Tuning a minibinder against phloem sap 13 kDa protein 1

The site on phloem sap 13 kDa protein 1, from flowering plants, poses a problem of mixed chemistry. Its loops and helices place tryptophan, methionine and proline beside charged side chains and exposed backbone. A binder has to cover the greasy parts while compensating any polar group that it cuts off from water. Nothing here was tested at the bench; all structures and effects on binding were computed.

The target sequence: MGQLFSSPAADEGNSPVVAIHSENAWNDHWKSHKDSSKLMVIDFSASWCGPCRFIEPAFKAMAAKYTDVVFVKIDVDELSEVAQQWQVQAMPTFVLVKGGSEVGRVVGAKKDELEKKIEQLRA

The starting 71-residue minibinder: EVLLPKNNKEFYKKVEEKQKEYPAGDNEENQKIIIRGKRLSDDIIEYDVKFEYEDDGKTYGESFSVLVEEQ

Predicted complex (target, then binder):
Amino acid sequence: MGQLFSSPAADEGNSPVVAIHSENAWNDHWKSHKDSSKLMVIDFSASWCGPCRFIEPAFKAMAAKYTDVVFVKIDVDELSEVAQQWQVQAMPTFVLVKGGSEVGRVVGAKKDELEKKIEQLRA
Amino acid sequence: EVLLPKNNKEFYKKVEEKQKEYPAGDNEENQKIIIRGKRLSDDIIEYDVKFEYEDDGKTYGESFSVLVEEQ
């Protein structure tokens, strides 16, 4: 029996927020979403963006609260082409999608406005 | 056409420095960072970066520009 070492601090990947790191992963995820009736919320953010860091805990809390909604995070420096496709020029930008179509958008670290839109659109 | 920097550490550092210098850069609520890229040549993009927030129905902002040489 080998020794069992646990280092759980590095596995925040158990967050319900889906982090996308490649264009192929985005394309695969998008294909899967187009056939779903679930609301998807896309957080376009960047590591250098202070307002993005400010709203991140609230975004994670919403992901844990609204388990019927898919929450996705895209770093605009990492995936600039995807951000350009969605016409993102400000960070953070939250794009709300249902059935393959944009149904709402929140520009800026407006956590109450974001949560209100999620509640309105998730049904 | 939307132009955004890609994996540019010098740009990141400059934005982080400016966030500390400008009052708007420290206002976290209702804040956004707007990037508008303008291509100056095949290799050079000028990014105008604006820290913008709303307070009492009014919009405030501070901005700066960064020249980026594209790889």

Each round mutated the best design so far, and only mutations predicted to improve on it were carried forward. Mutations always refer to the binder.

Round 1 combined V2A, L4M and N7D, and the variant was predicted to perform worse than the starting design. In the binder's opening loop, V2 had rested against target Q84, Q87 and Q89, and alanine kept none of this. Position 4 moved from target Q84 to W48, V76 and M91, position 7 lost its faint contacts, and binder F11 left target W48. Methionine may have competed for that tryptophan, but the three effects could not be separated.

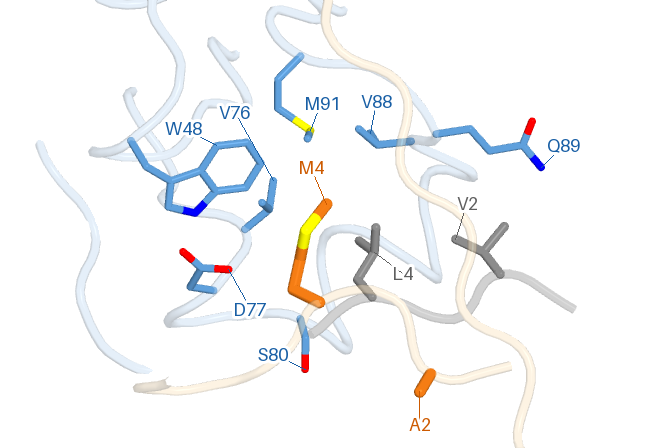
L4M and V2A near target W48, V76, Q89 and M91, with old side chains gray, new ones orange and target residues blue. Each close-up shows one of several predicted models, with close polar atoms joined by dashes; some don't hold up in repeat predictions, and the text doesn't count them.

Round 2 tried K32Q, which the model estimated to diminish binding. In the binder's first strand, lysine had lain against target V107 and G108, close to the like charge of target K110. Glutamine removed that repulsion but only grazed the surface, suggesting that the lysine's packing outweighed its electrostatic cost in this setting.

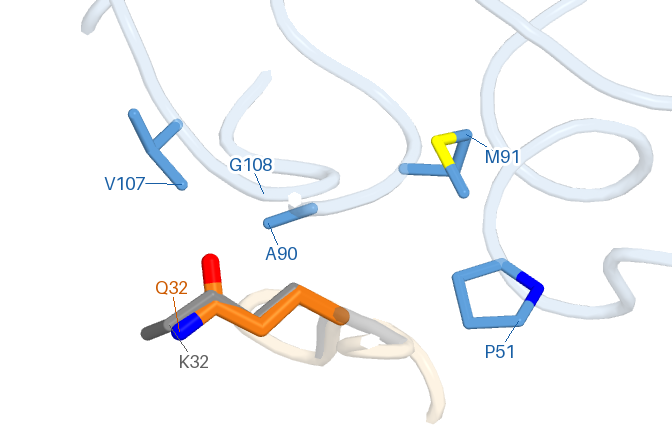
K32Q beside target P51, A90, M91, V107 and G108.

Round 3 introduced K6H, N30M and Q31F, with no clear effect on predicted binding. Among these loop residues, H6 exchanged a salt bridge with target E81 for hydrogen bonds to target S80 and the D77 backbone. M30 picked up target P51, while F31 shifted from P51 to target K110 and kept its backbone bond to A109. Binder Y12 lost its hydrogen bond to target D77, so gains and losses may have cancelled.

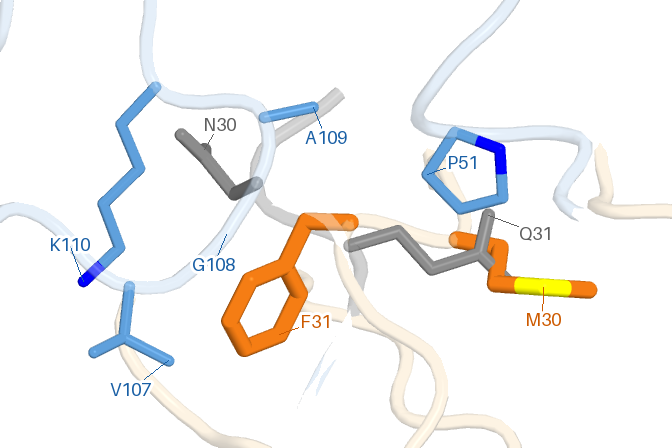
Q31F and N30M near target P51, A109 and K110.

In round 4, V2L appeared to leave the modelled binder worse at binding. Leucine still touched target Q84 and Q89 and swapped Q87 for A83, but the hydrogen bond from its backbone to Q84 was gone. The longer side chain probably displaced the loop, and a new contact between binder L4 and target V76 did not compensate.

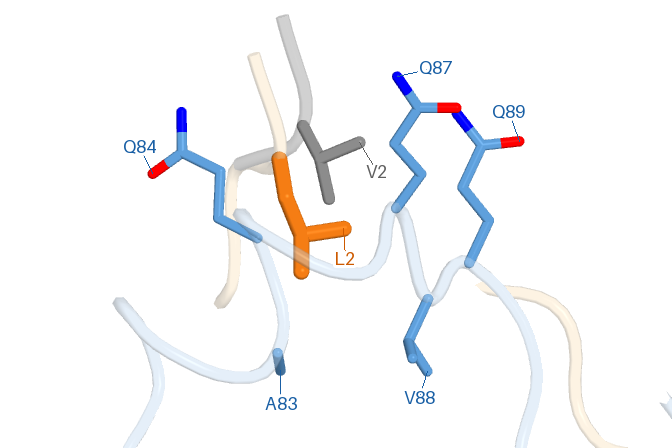
V2L among target A83, Q84, Q87 and Q89.

The Y12H variant of round 5 looked neither better nor worse than the starting design in the prediction. From the binder's first helix, histidine did what tyrosine had done, lying against target W48 and D77 and hydrogen bonding to the latter. One polar ring apparently substituted for another, although binder V2 lost touch with target Q87.

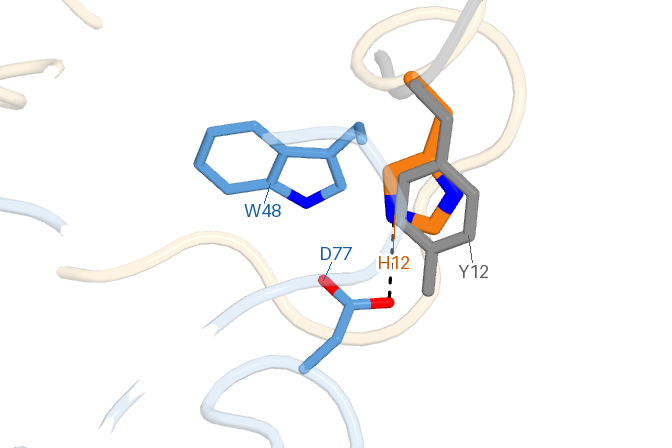
Y12H next to target W48 and D77.

Round 6 tested Q19L, which was predicted to perform worse than the best design so far. This helix glutamine had hydrogen bonded to the target backbone at W48 and G50. Leucine has no polar group for that job and merely brushed W48, which likely explains the loss. Binder E16 also came off target W48, and binder V2 off target Q87.

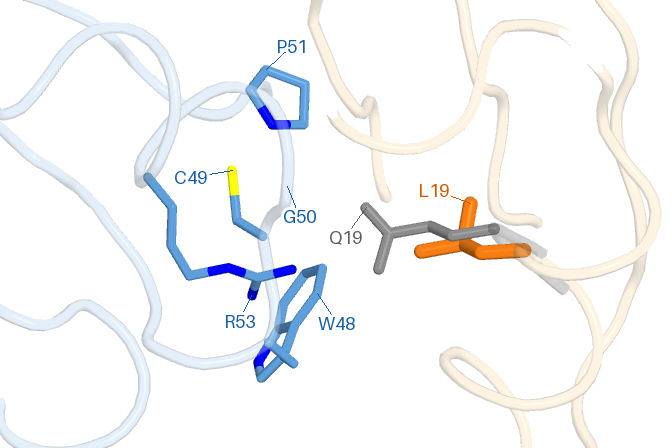
Q19L by target W48, C49, G50 and P51.

For round 7, the model estimated that Y12R boosted binding. Arginine stayed against target W48 but gave up the tyrosine's contacts with target D77. Elsewhere, binder L4 gained target A83 and binder V2 lost its backbone bond to target Q84. Arginine can pair favorably with a tryptophan ring and would complement the nearby acid, but the contacts alone did not explain the gain. Y12R was carried forward.

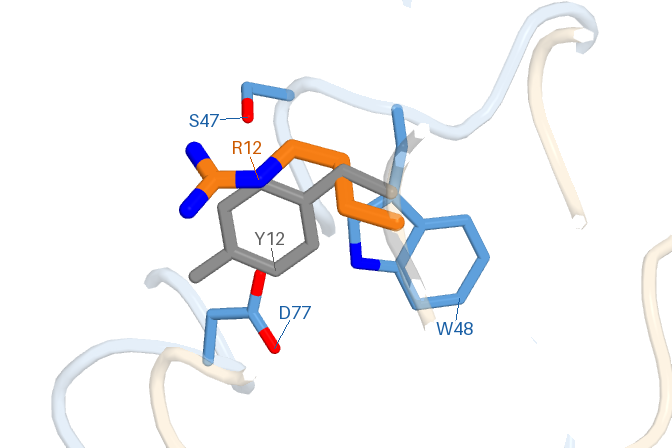
Y12R with target S47, W48 and D77.

Introduced into this new background in round 8, V15I made no real difference to predicted binding. Both side chains leaned on target W48 from the first helix, so the extra carbon seemingly found nothing more to cover.

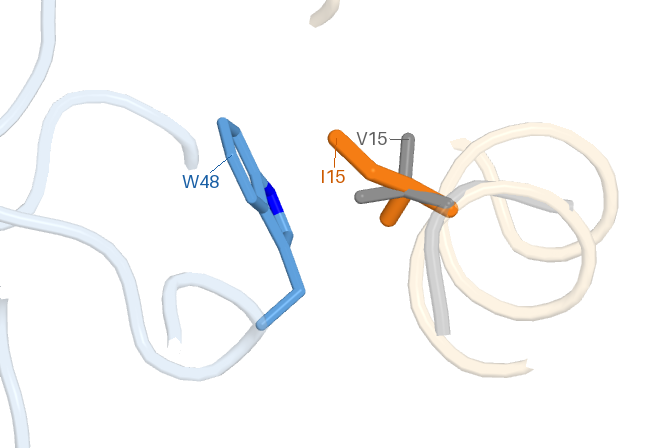
V15I against target W48.

In round 9, Q31R appeared to leave the binder no better or worse in the model. Arginine kept the contact with target P51, and binder E28 gained one, but binder positions 30 and 31 both lost their backbone bonds to target A109. The loop seemed able to rearrange at little cost.

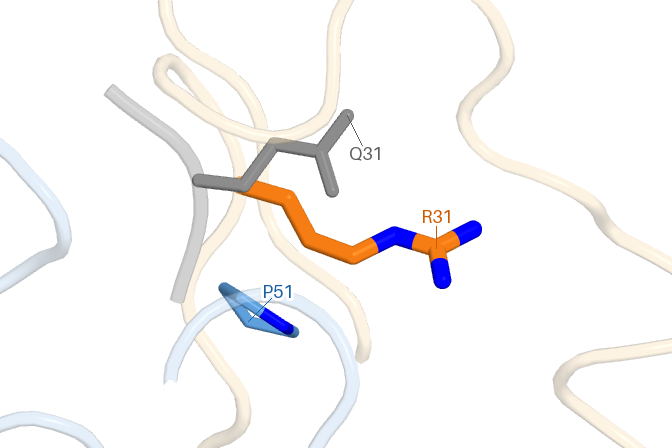
Q31R beside target P51.

Round 10 brought L3S, Q19I and R36E, and the computed variant looked like a far worse binder than the best design so far. Isoleucine touched target W48 but could not replace the glutamine's hydrogen bonds. Position 3 still only skimmed target Q84, position 36 lost a faint contact with target Q89, and binder V2 lost its packing on the target glutamines. Given round 6, Q19I was the natural suspect, though it was not isolated.

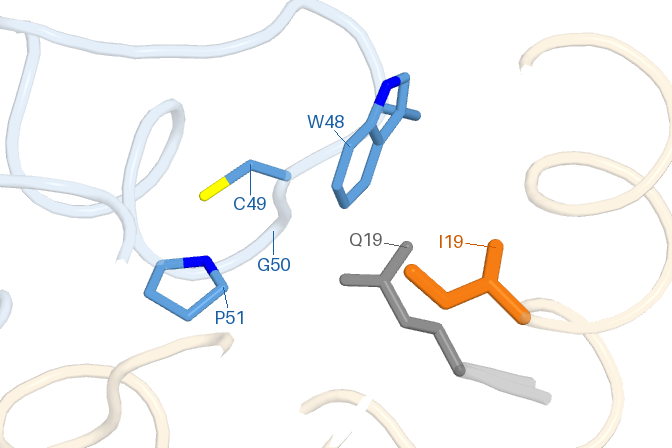
Q19I near target W48, C49, G50 and P51.

In round 11, the variant with K6P, V15I and Q31I was predicted to perform far worse. Proline removed the lysine's salt bridge to target E81 and its bond to the target E78 backbone. I31 kept its backbone bond to target A109 but left P51, and I15 remained on target W48. The opening loop also rearranged: binder N7 lost its backbone bond to target D77, and binder P5 met W48 as F11 left it. Since V15I had been neutral alone, the other two mutations were likelier causes.

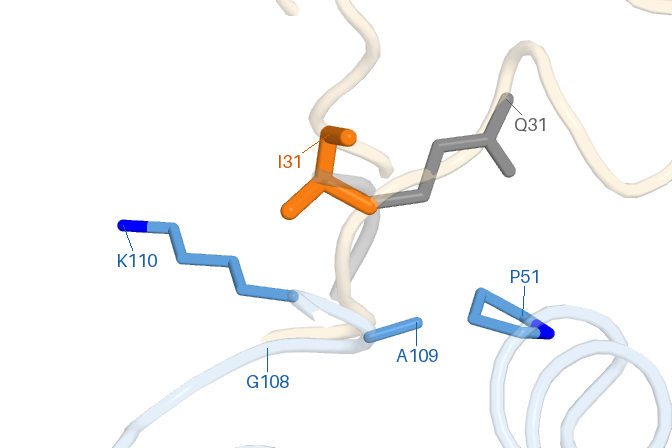
Q31I near target P51, G108, A109 and K110.

Round 12 combined K6R, E28D and I33K, which the model estimated to diminish binding sharply. No reliable bound arrangement emerged, so the new contacts were unknown. Previously, binder K6 had paired with target E81, binder E28 had touched target F54, and binder I33 had nestled among target W48, C49 and P51 while bonding backbone to backbone with M91. Putting a charge into that nonpolar spot seems the most plausible problem, as the other two mutations conserved charge.

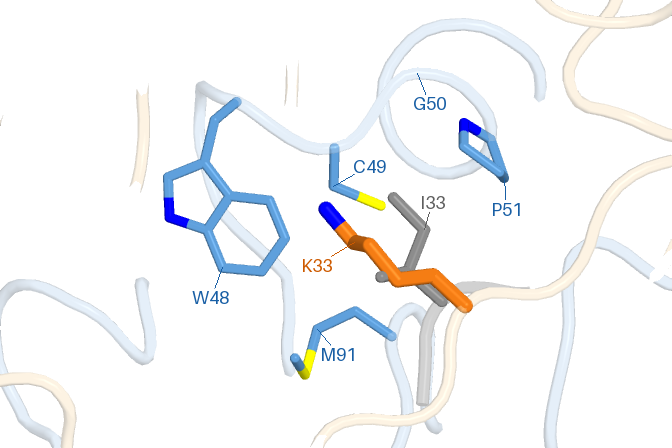
I33K laid onto the earlier design's pose, with target W48, C49, P51 and M91.

In round 13, F11L by itself greatly impaired predicted binding. The helix phenylalanine had rested on target W48, whereas leucine made no lasting target contact. Binder V2 and N7 lost contacts too, and new ones, including a salt bridge from binder R12 to target D77, did not rescue the design. The larger aromatic ring probably both reached the tryptophan and braced the opening loop.

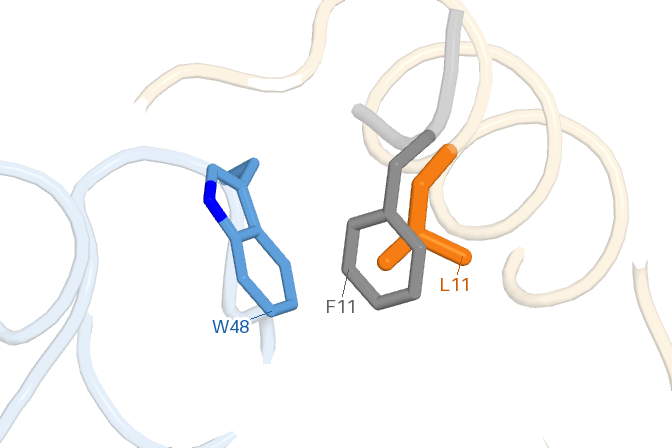
F11L beside target W48.

In round 14, E16R, I34T and R36V appeared to leave modelled binding where it was. R16 stayed on target W48 and added a hydrogen bond to target S47, while strand positions 34 and 36 remained at the fringe. Binder N7 and R12 also gained polar links to target D77. Such exposed interactions compete with water, which may be why they brought no net benefit.

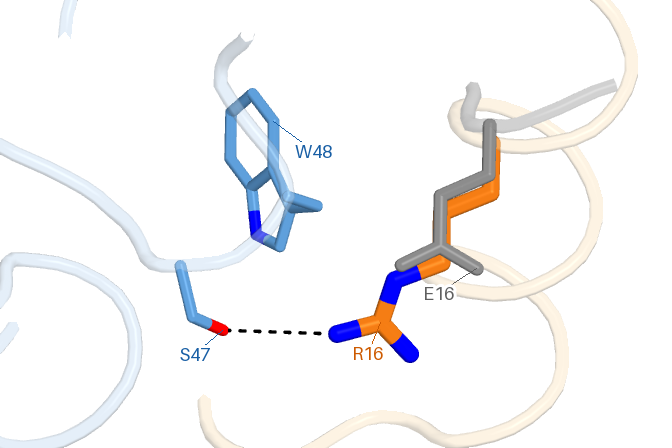
E16R with target S47 and W48.

The D48E variant of round 15 looked equivalent to the best design so far in the prediction. Neither acid engaged the target from this position in the binder's second strand, and the charge was unchanged.

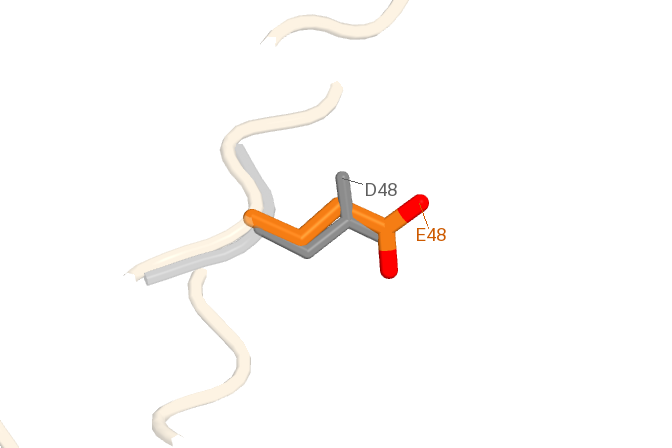
Binder mutation D48E, with no target residue close enough to draw.

Round 16 combined Q31G, K32Q and F51L, and the variant was predicted to outperform the best design so far. Glycine gave up target P51 but kept the backbone bond to target A109, and binder E28 gained target G50. Binder Q32 touched the target only lightly, and position 51, in the second strand, had no steady contact before or after. Glycine's flexibility may have let the loop settle, but no mutation could be credited alone. All three were carried forward, including K32Q, which had been unfavorable by itself in round 2.

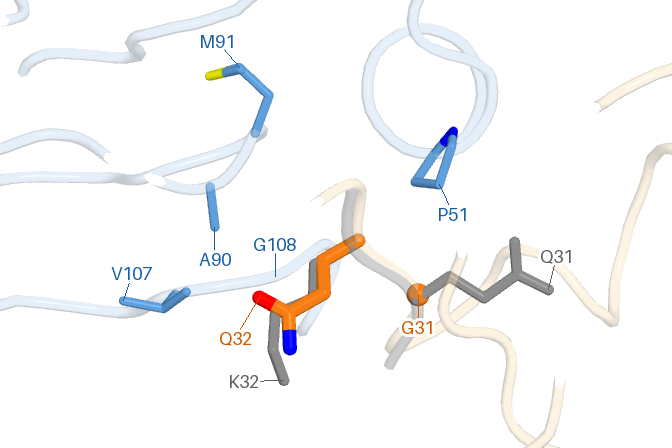
K32Q and Q31G near target P51, M91, V107 and G108.

For round 17, the model estimated that L4V, D26L and E28K greatly diminished binding. Position 4 abandoned target A83 and Q84, including a hydrogen bond, for W48, V76 and D77, and binder V2 slipped off target Q84 and Q87. Binder E28 had covered target G50, P51 and F54, whereas lysine hardly reached F54. L26 gained target P51, but disturbing two loops at once probably outweighed that.

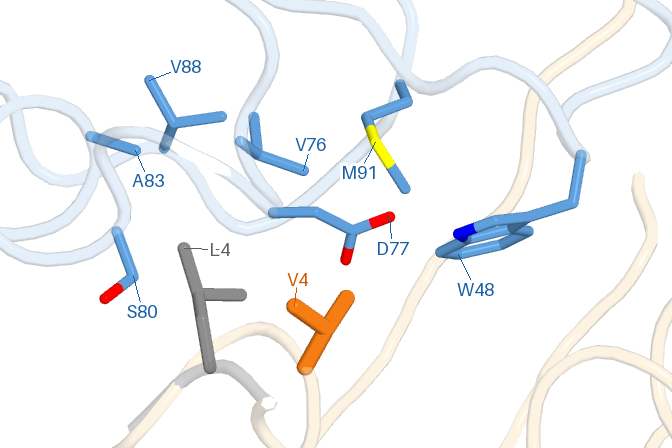
L4V among target W48, V76, D77 and A83.

In round 18, G31V impaired predicted binding. Valine retained the backbone bond to target A109, but binder N30 lost its own as it moved onto target P51, and binder E28 left target G50 and F54. Since arginine had been tolerated in place of glutamine, the trouble may have been branching next to the backbone more than size. Glycine stayed.

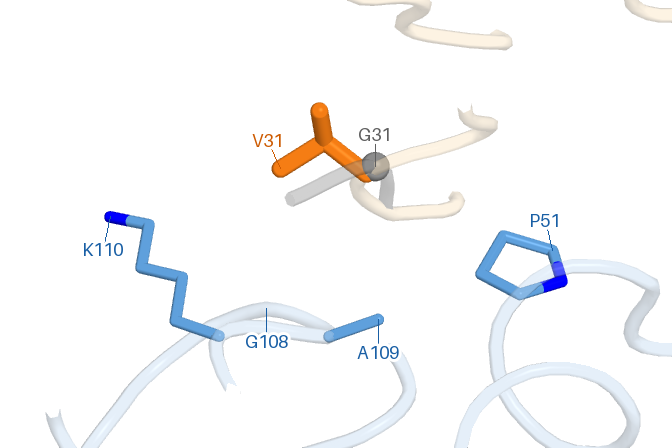
G31V by target P51, G108, A109 and K110.

The best design overall came from round 16. It carried Y12R, Q31G, K32Q and F51L and was predicted to bind far better than the start.

Its sequence: EVLLPKNNKEFRKKVEEKQKEYPAGDNEENGQIIIRGKRLSDDIIEYDVKLEYEDDGKTYGESFSVLVEEQ

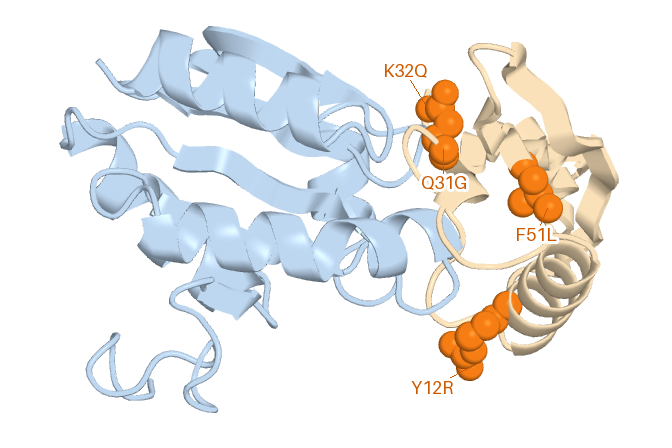
The whole final complex, with the target pale blue, the binder pale orange and side chains that differ from the start as orange spheres.

The predictions favored a binder that surrounded target W48, using F11, R12, V15 and E16 from the helix and I33 and I35 from the strand. Position 11 preferred phenylalanine to leucine, position 12 did best with arginine, and position 15 accepted valine or isoleucine. Position 19 favored glutamine, which could bond to the target backbone, over aliphatic residues. Binder I33 and I35 supplied nonpolar packing and backbone pairing with target M91 and Q89, and a charge at 33 looked risky, though it was tried only in combination.

Around that core, the predictions favored keeping binder V2 and L4 against the target Q84 region, binder E28 over target G50, P51 and F54, and the backbone of binder N30 and G31 bonded to target A109. They argued against resizing position 2 or placing a beta-branched residue at 31 and, less certainly, against proline at 6 or lysine at 28. Extra polar contacts at the rim brought no clear predicted gain.